The target was a MazF family transcriptional regulator from Alphaproteobacteria.

Target sequence (possibly a single domain): MTCKPGILVVVPFPFADLSFRKKRPVLALTFPDRYGDFIGLAITSVPTQENAMHLEPSDLIIGALPLPSWIRLDKVYTLGTESITRELAEVRPDVLVRIIRSTCAIVGLASAVTPL

Starting minibinder: MTEMEKFLRKNAKFLKRKLKKMSKRDRSKIILLLAQGVLIENGDEEIIEKQANAAYSKGEDNAEEILDILIKKAKNKKVKKGLKIIKEIAS

The two are predicted to dock like this:
């Protein structure tokens, strides 16, 4: 399965010590590279105010999310397209560009300084 | 002026400072994301797939080379301008 910028997909997401993979929605920000890897943002159904954007139904041009959702602007991952199990939705291009700007404004702060 | 160009000009010093402190890999991710934003805003996202994959085939995550390819191939003046600003920030 492949991706393009702006689609919301379901991937098995590695998590700690339980030997089970949790499936999470992810917003794809890029096309896949030659290795089949793309950059994505984690999405949560837990209301999150800091470094997050609430995703409204009007932000989507295709599909819907089953739960209220927040895009974690600081949770940037490199993921393989072979891990994609479902396509859920697609955000509007203007929304996607706003997300990209917001993520680029905040990424890297934690590695060098206390988060603002 | 486009929203991406406004963003890049407003945040140029901040982004330049952040990029200098990042690993090569993280810097490349940010540069590619910024370039993606410029291309999406102007409807040129397919150029990234064609041309960025050619640059990645060198076996290096070298966003500066990818950016140079994108600048060379950009047809839209607003795209070329935005990509050049990203190159200046990344230099």
């Amino acid at each position: 399965m492949t991706c393009k910028p702006g689609i919301l997909v379901v991937v098995p997401f590695p998590f700690a010590d339980l030997s089970f993979r949790k499936k999470r929605p992810v917003l794809a920000l890029t096309f896949p590279d030659r290795y089949g890897d793309f950059i994505g943002l984690a999405i949560t159904s837990v209301p999150t105010q800091e470094n997050a954007m609430h995703l409204e139904p009007s932000d989507l041009i295709i599909g819907a999310l089953p739960l209220p959702s927040w895009i974690r602007l600081d949770k940037v991952y490199t993921l393989g397209t072979e891990s994609i199990t479902r396509e859920l939705a697609e955000v509007r291009p203007d929304v996607l560009v706003r997300i990209i700007r917001s993520t680029c404004a905040i990424v890297g702060l934690a590695s060098a300084v206390t988060p603002l | 002026m486009t929203e991406m160009e406004k963003f890049l000009r407003k945040n140029a010093k901040f982004l330049k400072r952040k990029l200098k402190k990042m690993s090569k890999r993280d810097r490349s991710k940010i540069i590619l994301l910024l370039a993606q934003g410029v291309l999406i805003e102007n409807g040129d996202e397919e150029i990234i797939e064609k041309q960025a994959n050619a640059a990645y085939s060198k076996g290096e995550d070298n966003a500066e080379e990818i950016l140079d390819i994108l600048i060379k191939k950009a047809k839209n003046k607003k795209v070329k301008k935005g990509l050049k600003i990203i190159k200046e920030i990344a230099s």

All structures and outcomes were computed predictions, and none was confirmed by experiment.

## Trial 1: position 57

Modeling suggested that the swap Ser57→Asp, in binder helix 3, lowered affinity relative to the parent (the best design so far, here the starting one). The backbone hydrogen bond to target Arg34 survived, but packing against it was lost, and the new negative charge formed no salt bridge. Distant contacts with target Pro5 and Leu109 also lapsed.

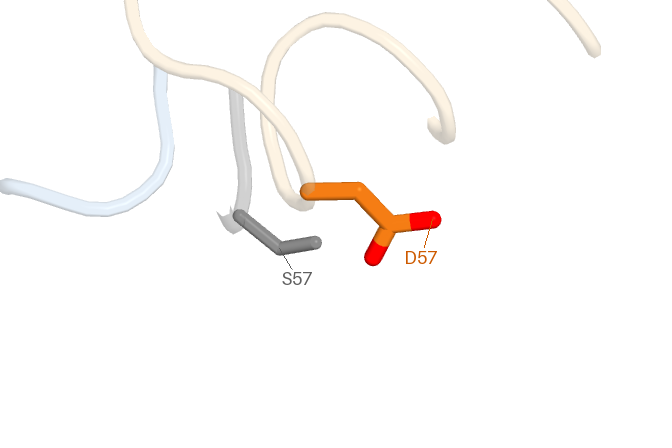
Ser57→Asp, with the old binder overlaid on the new pose and the old side chain gray and the new orange; target residues, blue in close-ups, are too distant to appear here. These views use one predicted model apiece and draw its polar contacts as dashes; only those that persist from model to model count as bonds in the text.

## Trial 2: positions 40, 41 and 45

According to the model, Ile40→Phe, Glu41→Asp and Glu45→Lys together greatly diminished binding. In helix 2, Ile40 had rested against target Pro5, Pro93, Leu96 and Val97, whereas Phe40 kept only Pro5 and Leu96. The shorter Asp41 scarcely reached target Val97, and Lys45 in helix 3 made only glancing contacts. The pose shifted, perhaps to accommodate the ring, but no swap could be blamed individually.

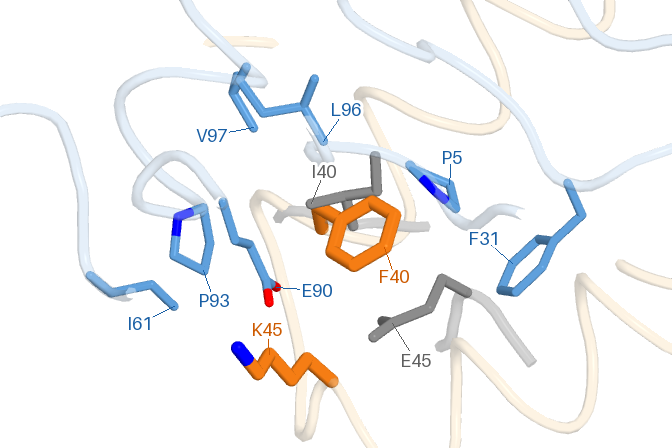
Ile40→Phe and Glu45→Lys with target Pro5, Phe31, Ile61, Glu90, Pro93, Leu96 and Val97.

## Trial 3: position 33

For Leu33→Thr, the prediction was much weaker binding. From helix 2, the leucine had nestled against target Leu29, Ile39 and Cys104; threonine exchanged these for Ile100. A short, polar side chain probably could not fill this hydrophobic site.

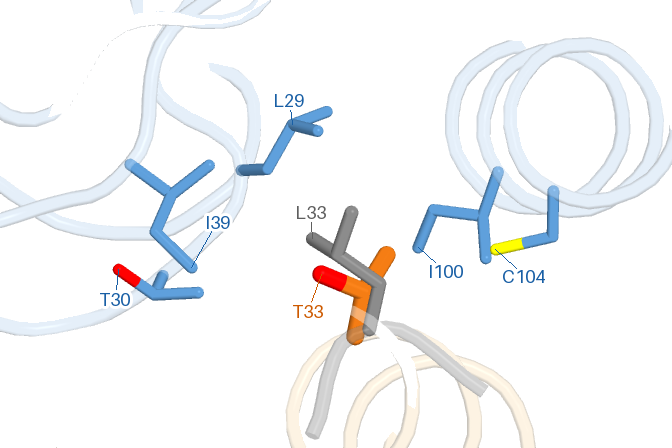
Leu33→Thr with target Leu29, Thr30, Ile39, Ile100 and Cys104.

## Trial 4: position 56

With Tyr56→Glu in helix 3, the computed interaction was weakened. The tyrosine had lain against target Asp33, while glutamate leaned on Arg34 without forming a salt bridge. Contacts from binder Lys18 to target Leu109 and from binder Ile40 to target Pro5 also disappeared. The opposite charge apparently did not compensate for losing the ring.

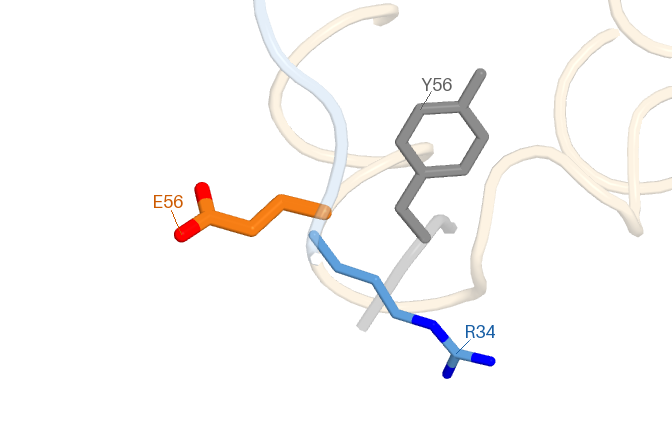
Tyr56→Glu beside target Arg34, with the old binder overlaid on the new pose.

## Trial 5: positions 4, 15 and 41

When Met4→Tyr, Leu15→Phe and Glu41→Val were assessed together, the binder fell far below the parent in the predictions. In helix 1, Met4 had contacted target Val97 and Arg101, and Leu15 had grazed Cys104; binder Glu41 had also met Val97. The variant could not be placed reliably on the target, so contacts could not explain the loss.

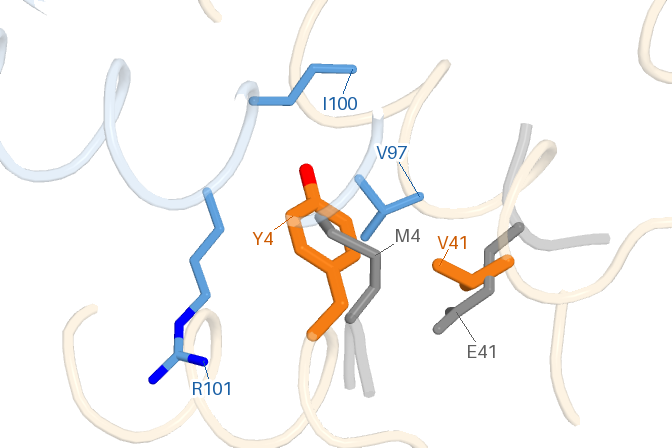
Met4→Tyr and Glu41→Val with target Val97, Ile100 and Arg101.

## Trial 6: position 33

The predicted effect of Leu33→Ala was strongly unfavorable. Alanine merely brushed target Leu29, Thr30 and Ile100, giving up leucine's close fit with Leu29, Ile39 and Cys104. Together with the threonine result, this suggested that the site needed sufficient bulk as well as nonpolar character.

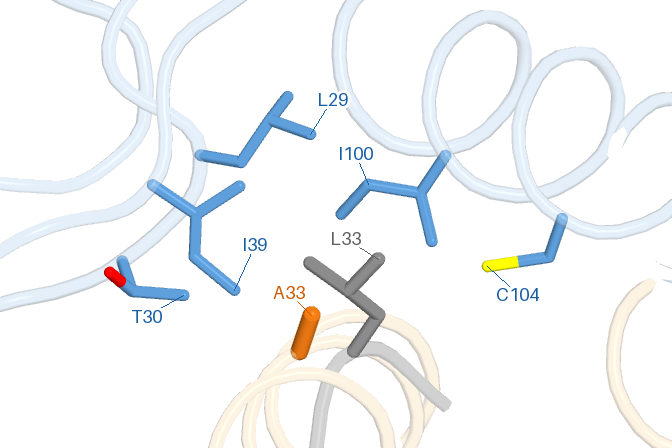
Leu33→Ala with target Leu29, Thr30, Ile39, Ile100 and Cys104.

## Trial 7: position 41

Modeling indicated that, upon Glu41→Pro, the binder lost much of its affinity. Proline still touched target Val97, but neighboring binder Ile40 lost target Pro5, and a new hydrogen bond from binder Gln36 to the backbone of target Leu29 did not compensate. Proline lacks a backbone amide hydrogen and may have distorted helix 2.

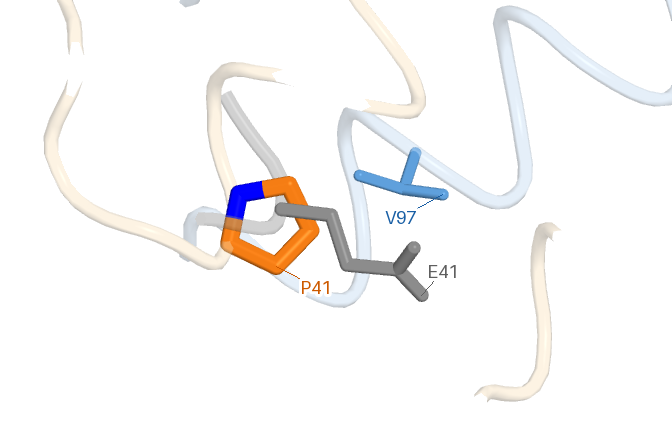
Glu41→Pro beside target Val97.

## Trial 8: position 33

By the model's account, Leu33→Phe sharply reduced binding. No dependable pose emerged to compare with leucine's fit against target Leu29, Ile39 and Cys104. Since both smaller residues and this larger ring fared badly, the site probably required leucine's particular size and shape.

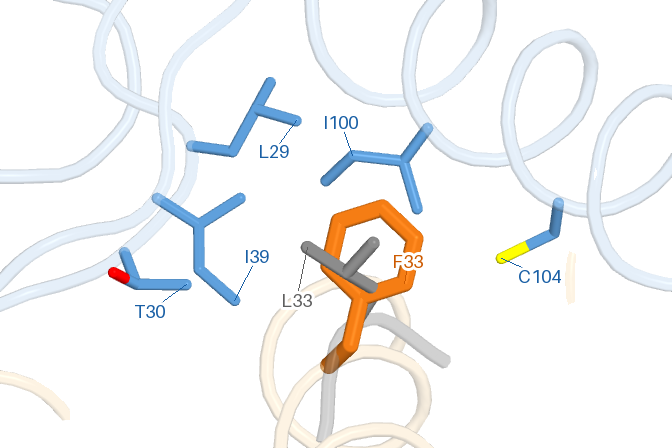
Leu33→Phe with target Leu29, Thr30, Ile39, Ile100 and Cys104.

## Trial 9: position 51

For Gln51→Lys, the result was weaker predicted binding. Neither residue at this helix 3 position made lasting contact with the target. Elsewhere, the binder gained contacts with target Cys104 and Arg34 and lost others with Pro5 and Leu109, which offered no clear explanation.

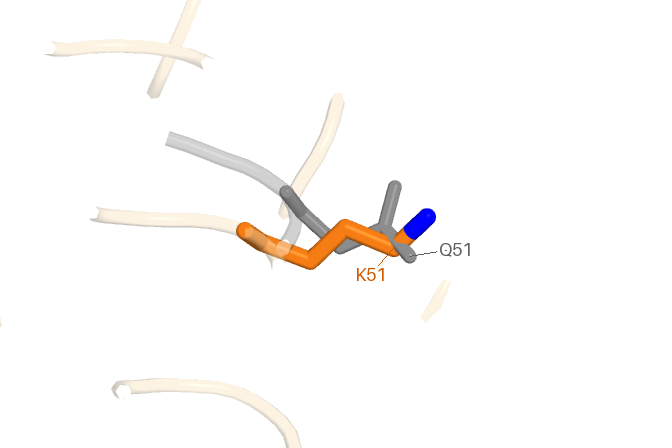
Gln51→Lys, with the old binder overlaid on the new pose and no target residue near enough to draw.

## Trial 10: positions 14, 15 and 60

With Phe14→Tyr, Leu15→Phe and Glu60→Leu, the computed interaction was reinforced, and this design became the parent. Loop residue 60, previously without a stable partner, now lay against target Asp33, Asp37 and Phe38 and hydrogen-bonded to Asp33 through its backbone. In helix 1, Phe15 sat more firmly on target Cys104, while Tyr14 only grazed Ala105, where Phe14 had engaged both Ala105 and Leu109. Replacing a negative charge near target aspartates with a nonpolar side chain plausibly helped, although the swaps were not separated.

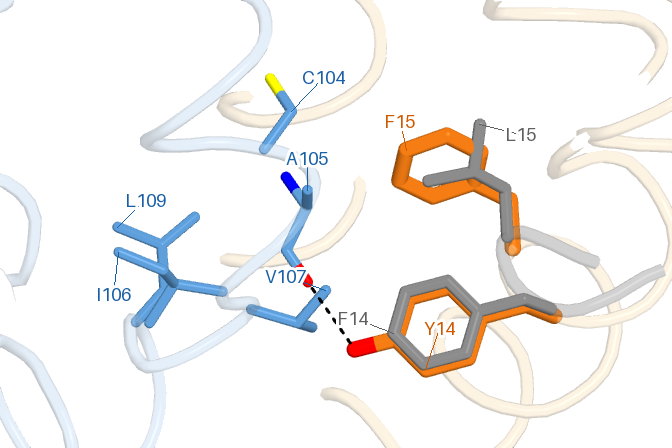
Phe14→Tyr and Leu15→Phe with target Cys104, Ala105, Ile106, Val107 and Leu109.

## Trial 11: positions 26, 34 and 60

Assessed together, Asp26→Ser, Leu34→Ile and Leu60→Lys left the binder far behind the parent in predicted affinity. In helix 2, Ser26 lost faint contacts with target Val113 and Thr114, and Ile34 preserved the contact with Cys104. Lys60 abandoned target Asp33, Asp37 and Phe38 for Arg34. This was consistent with a preference for a nonpolar residue at 60, though the other swaps may have contributed.

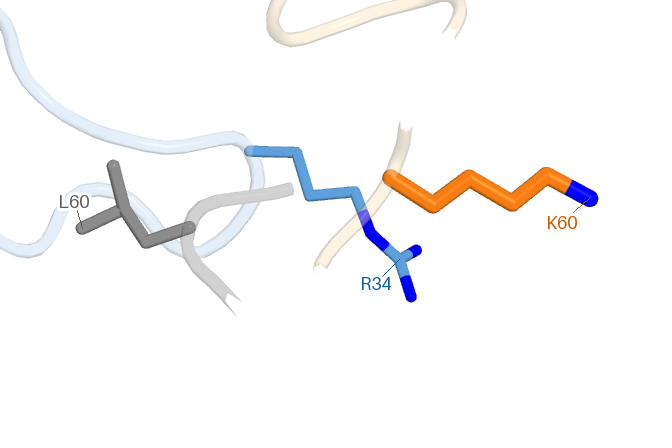
Leu60→Lys beside target Arg34, with the old binder overlaid on the new pose.

## Trial 12: position 18

The predicted effect of Lys18→Arg in helix 1 was neutral, and the swap was not kept. Lysine had no persistent partner in this parent, whereas arginine reached target Gly108 and Leu109 and hydrogen-bonded to the Gly108 backbone. The cost of ordering a flexible side chain may have offset these contacts.

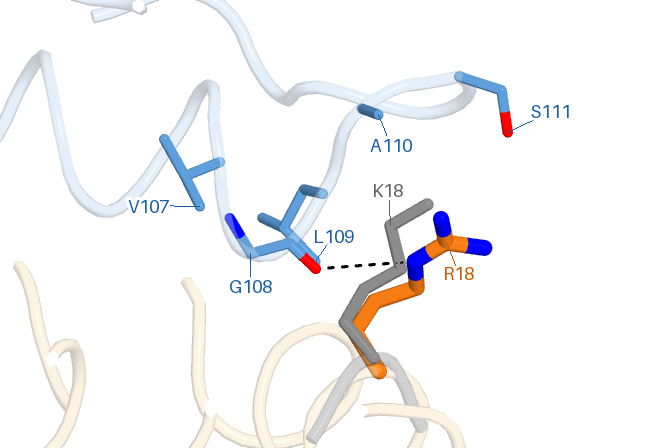
Lys18→Arg with target Val107, Gly108, Leu109, Ala110 and Ser111.

## Trial 13: position 37

Modeling suggested that Gly37→Phe cost the binder much of its affinity. In helix 2, glycine had lightly touched target Val97 and Ile100. The ring settled on target Val97 and Arg101, which binder Met4 then lost, and binder Leu33 parted from target Cys104. Glycine probably left room for these neighbors to approach the target.

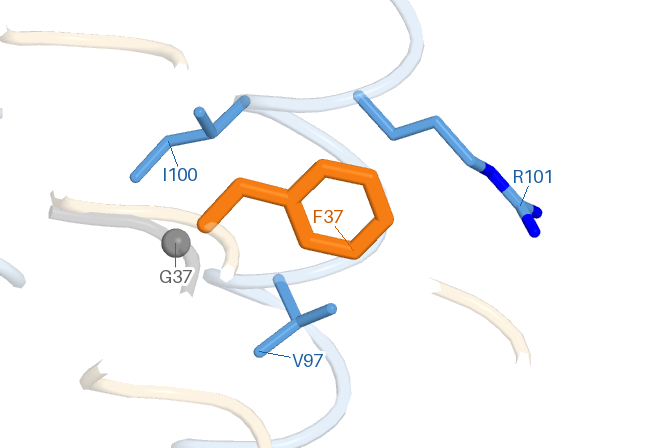
Gly37→Phe with target Val97, Ile100 and Arg101.

## Trial 14: positions 3, 56 and 57

According to the model, Glu3→Tyr, Tyr56→Ile and Ser57→Met together diminished binding. Local contacts hardly changed: residue 3 in helix 1 still skimmed target Arg101, residue 56 skimmed Pro32, Asp33 and Arg34, and residue 57 kept its backbone hydrogen bond to Arg34. Binder Gln36 lost target Pro5 and Ile100, but the cause was unclear.

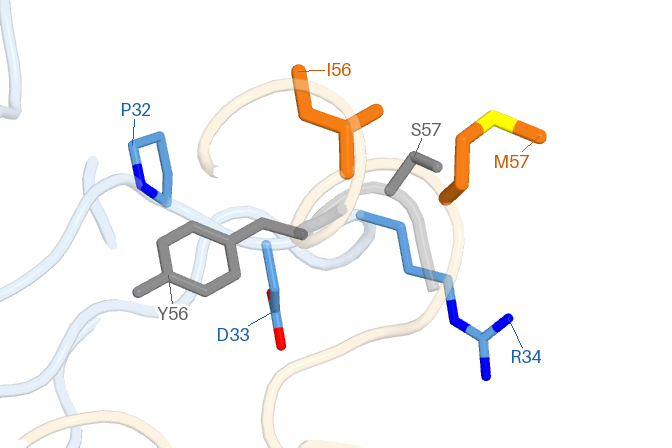
Tyr56→Ile and Ser57→Met with target Pro32, Asp33 and Arg34, with the old binder overlaid on the new pose.

## Trial 15: position 26

For Asp26→Asn, the prediction was essentially unchanged binding, and the parent was retained. Aspartate had brushed target Val113 and Thr114, while asparagine rested on Leu116; contacts with target Gly108 and Leu109 appeared elsewhere. The negative charge seemed dispensable here.

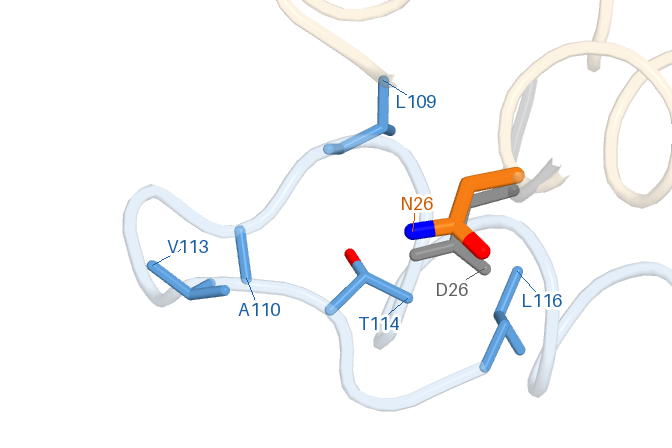
Asp26→Asn with target Leu109, Ala110, Val113, Thr114 and Leu116.

## Trial 16: positions 29, 40 and 48

With Lys29→Phe, Ile40→Val and Ile48→Ala, the computed interaction was undermined. In helix 2, Phe29 kept target Ile39 and added Val113, but could not reproduce lysine's hydrogen bond to Thr78. Val40 retained target Pro93, Leu96 and Val97, while Ala48 in helix 3 largely withdrew from Phe31. The lost hydrogen bond, the reduced packing or both may have been responsible.

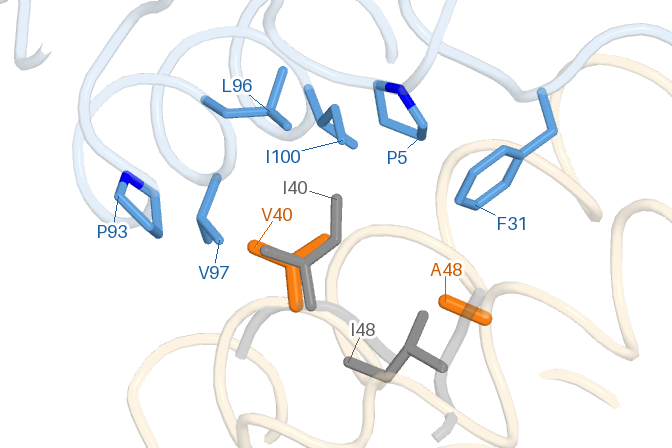
Ile40→Val and Ile48→Ala with target Pro5, Phe31, Pro93, Leu96, Val97 and Ile100.

## Trial 17: position 36

When Gln36→Leu was assessed, the binder outperformed the parent in the predictions and replaced it. From helix 2, glutamine had contacted target Pro5 and Ile100; leucine engaged Pro5, Thr30 and Phe31, a largely nonpolar surface that probably suited it better than an amide. Binder Asn53 also reached target Phe31, and salt bridges formed from binder Glu41 to target Arg101 and from binder Glu49 to target Lys4.

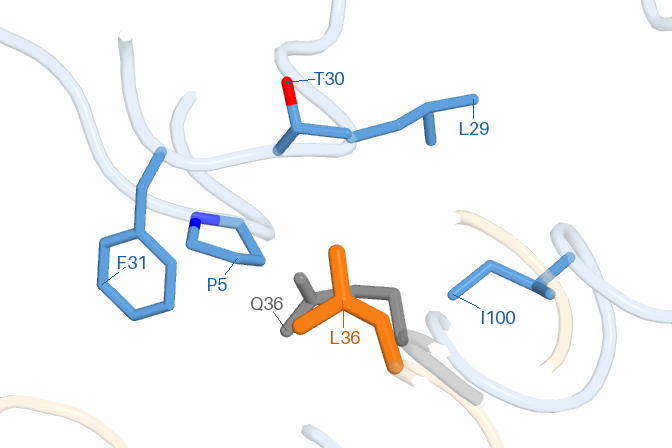
Gln36→Leu with target Pro5, Leu29, Thr30, Phe31 and Ile100.

## Trial 18: position 15

The predicted effect of the reversion Phe15→Leu was neutral, so phenylalanine stayed. Contact with target Cys104 loosened, and the salt bridges of binder Glu41 and Glu49 disappeared. Neither the ring nor those bridges therefore seemed essential, which pointed tentatively to Tyr14 or Leu60 as the source of the gain in trial 10.

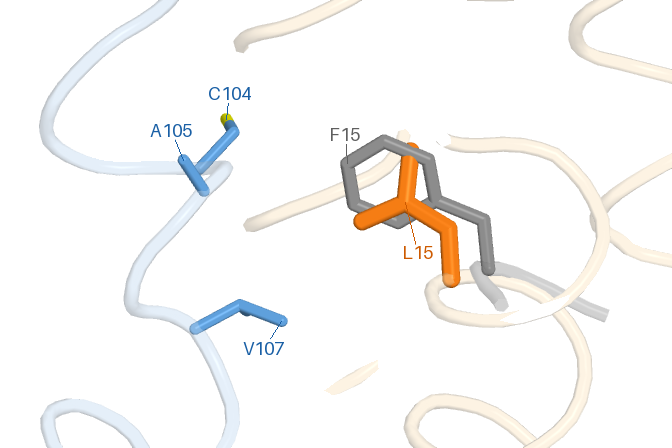
Phe15→Leu with target Cys104, Ala105 and Val107.

## Final design

The best design carried Phe14→Tyr, Leu15→Phe, Gln36→Leu and Glu60→Leu. It was predicted to bind far better than the starting design, with a confidently modeled interface in which binder Tyr14 now hydrogen-bonded to the backbone of target Gly108 and Leu109.

Final sequence: MTEMEKFLRKNAKYFKRKLKKMSKRDRSKIILLLALGVLIENGDEEIIEKQANAAYSKGLDNAEEILDILIKKAKNKKVKKGLKIIKEIAS

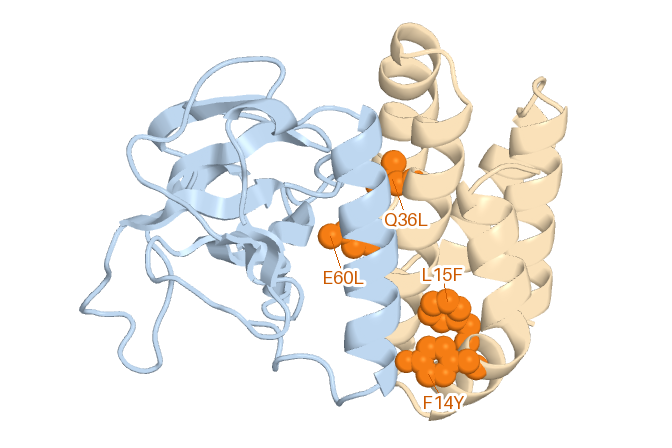
The final complex, with the target pale blue, the binder pale orange and side chains that differ from the start as orange spheres.

The predictions favored closely fitted nonpolar side chains on binder helix 2: Leu33 against target Leu29, Ile39 and Cys104, Leu36 against Pro5, Thr30 and Phe31, and an aliphatic residue at 40 against Pro93, Leu96 and Val97. Glycine at 37 appeared to leave space for binder Met4 to reach target Val97 and Arg101. Evidence from combined swaps also supported Leu60 against target Asp33, Asp37 and Phe38, a hydrogen-bonding Lys29 facing target Thr78, and nonpolar bulk at 48 against target Phe31. Binder positions 15, 18 and 26 tolerated conservative swaps.

The predictions disfavored smaller or aromatic residues at 33, a large ring at 37, proline at 41, lysine at 51, and acidic residues at 56 or 57, despite the nearby target Arg34.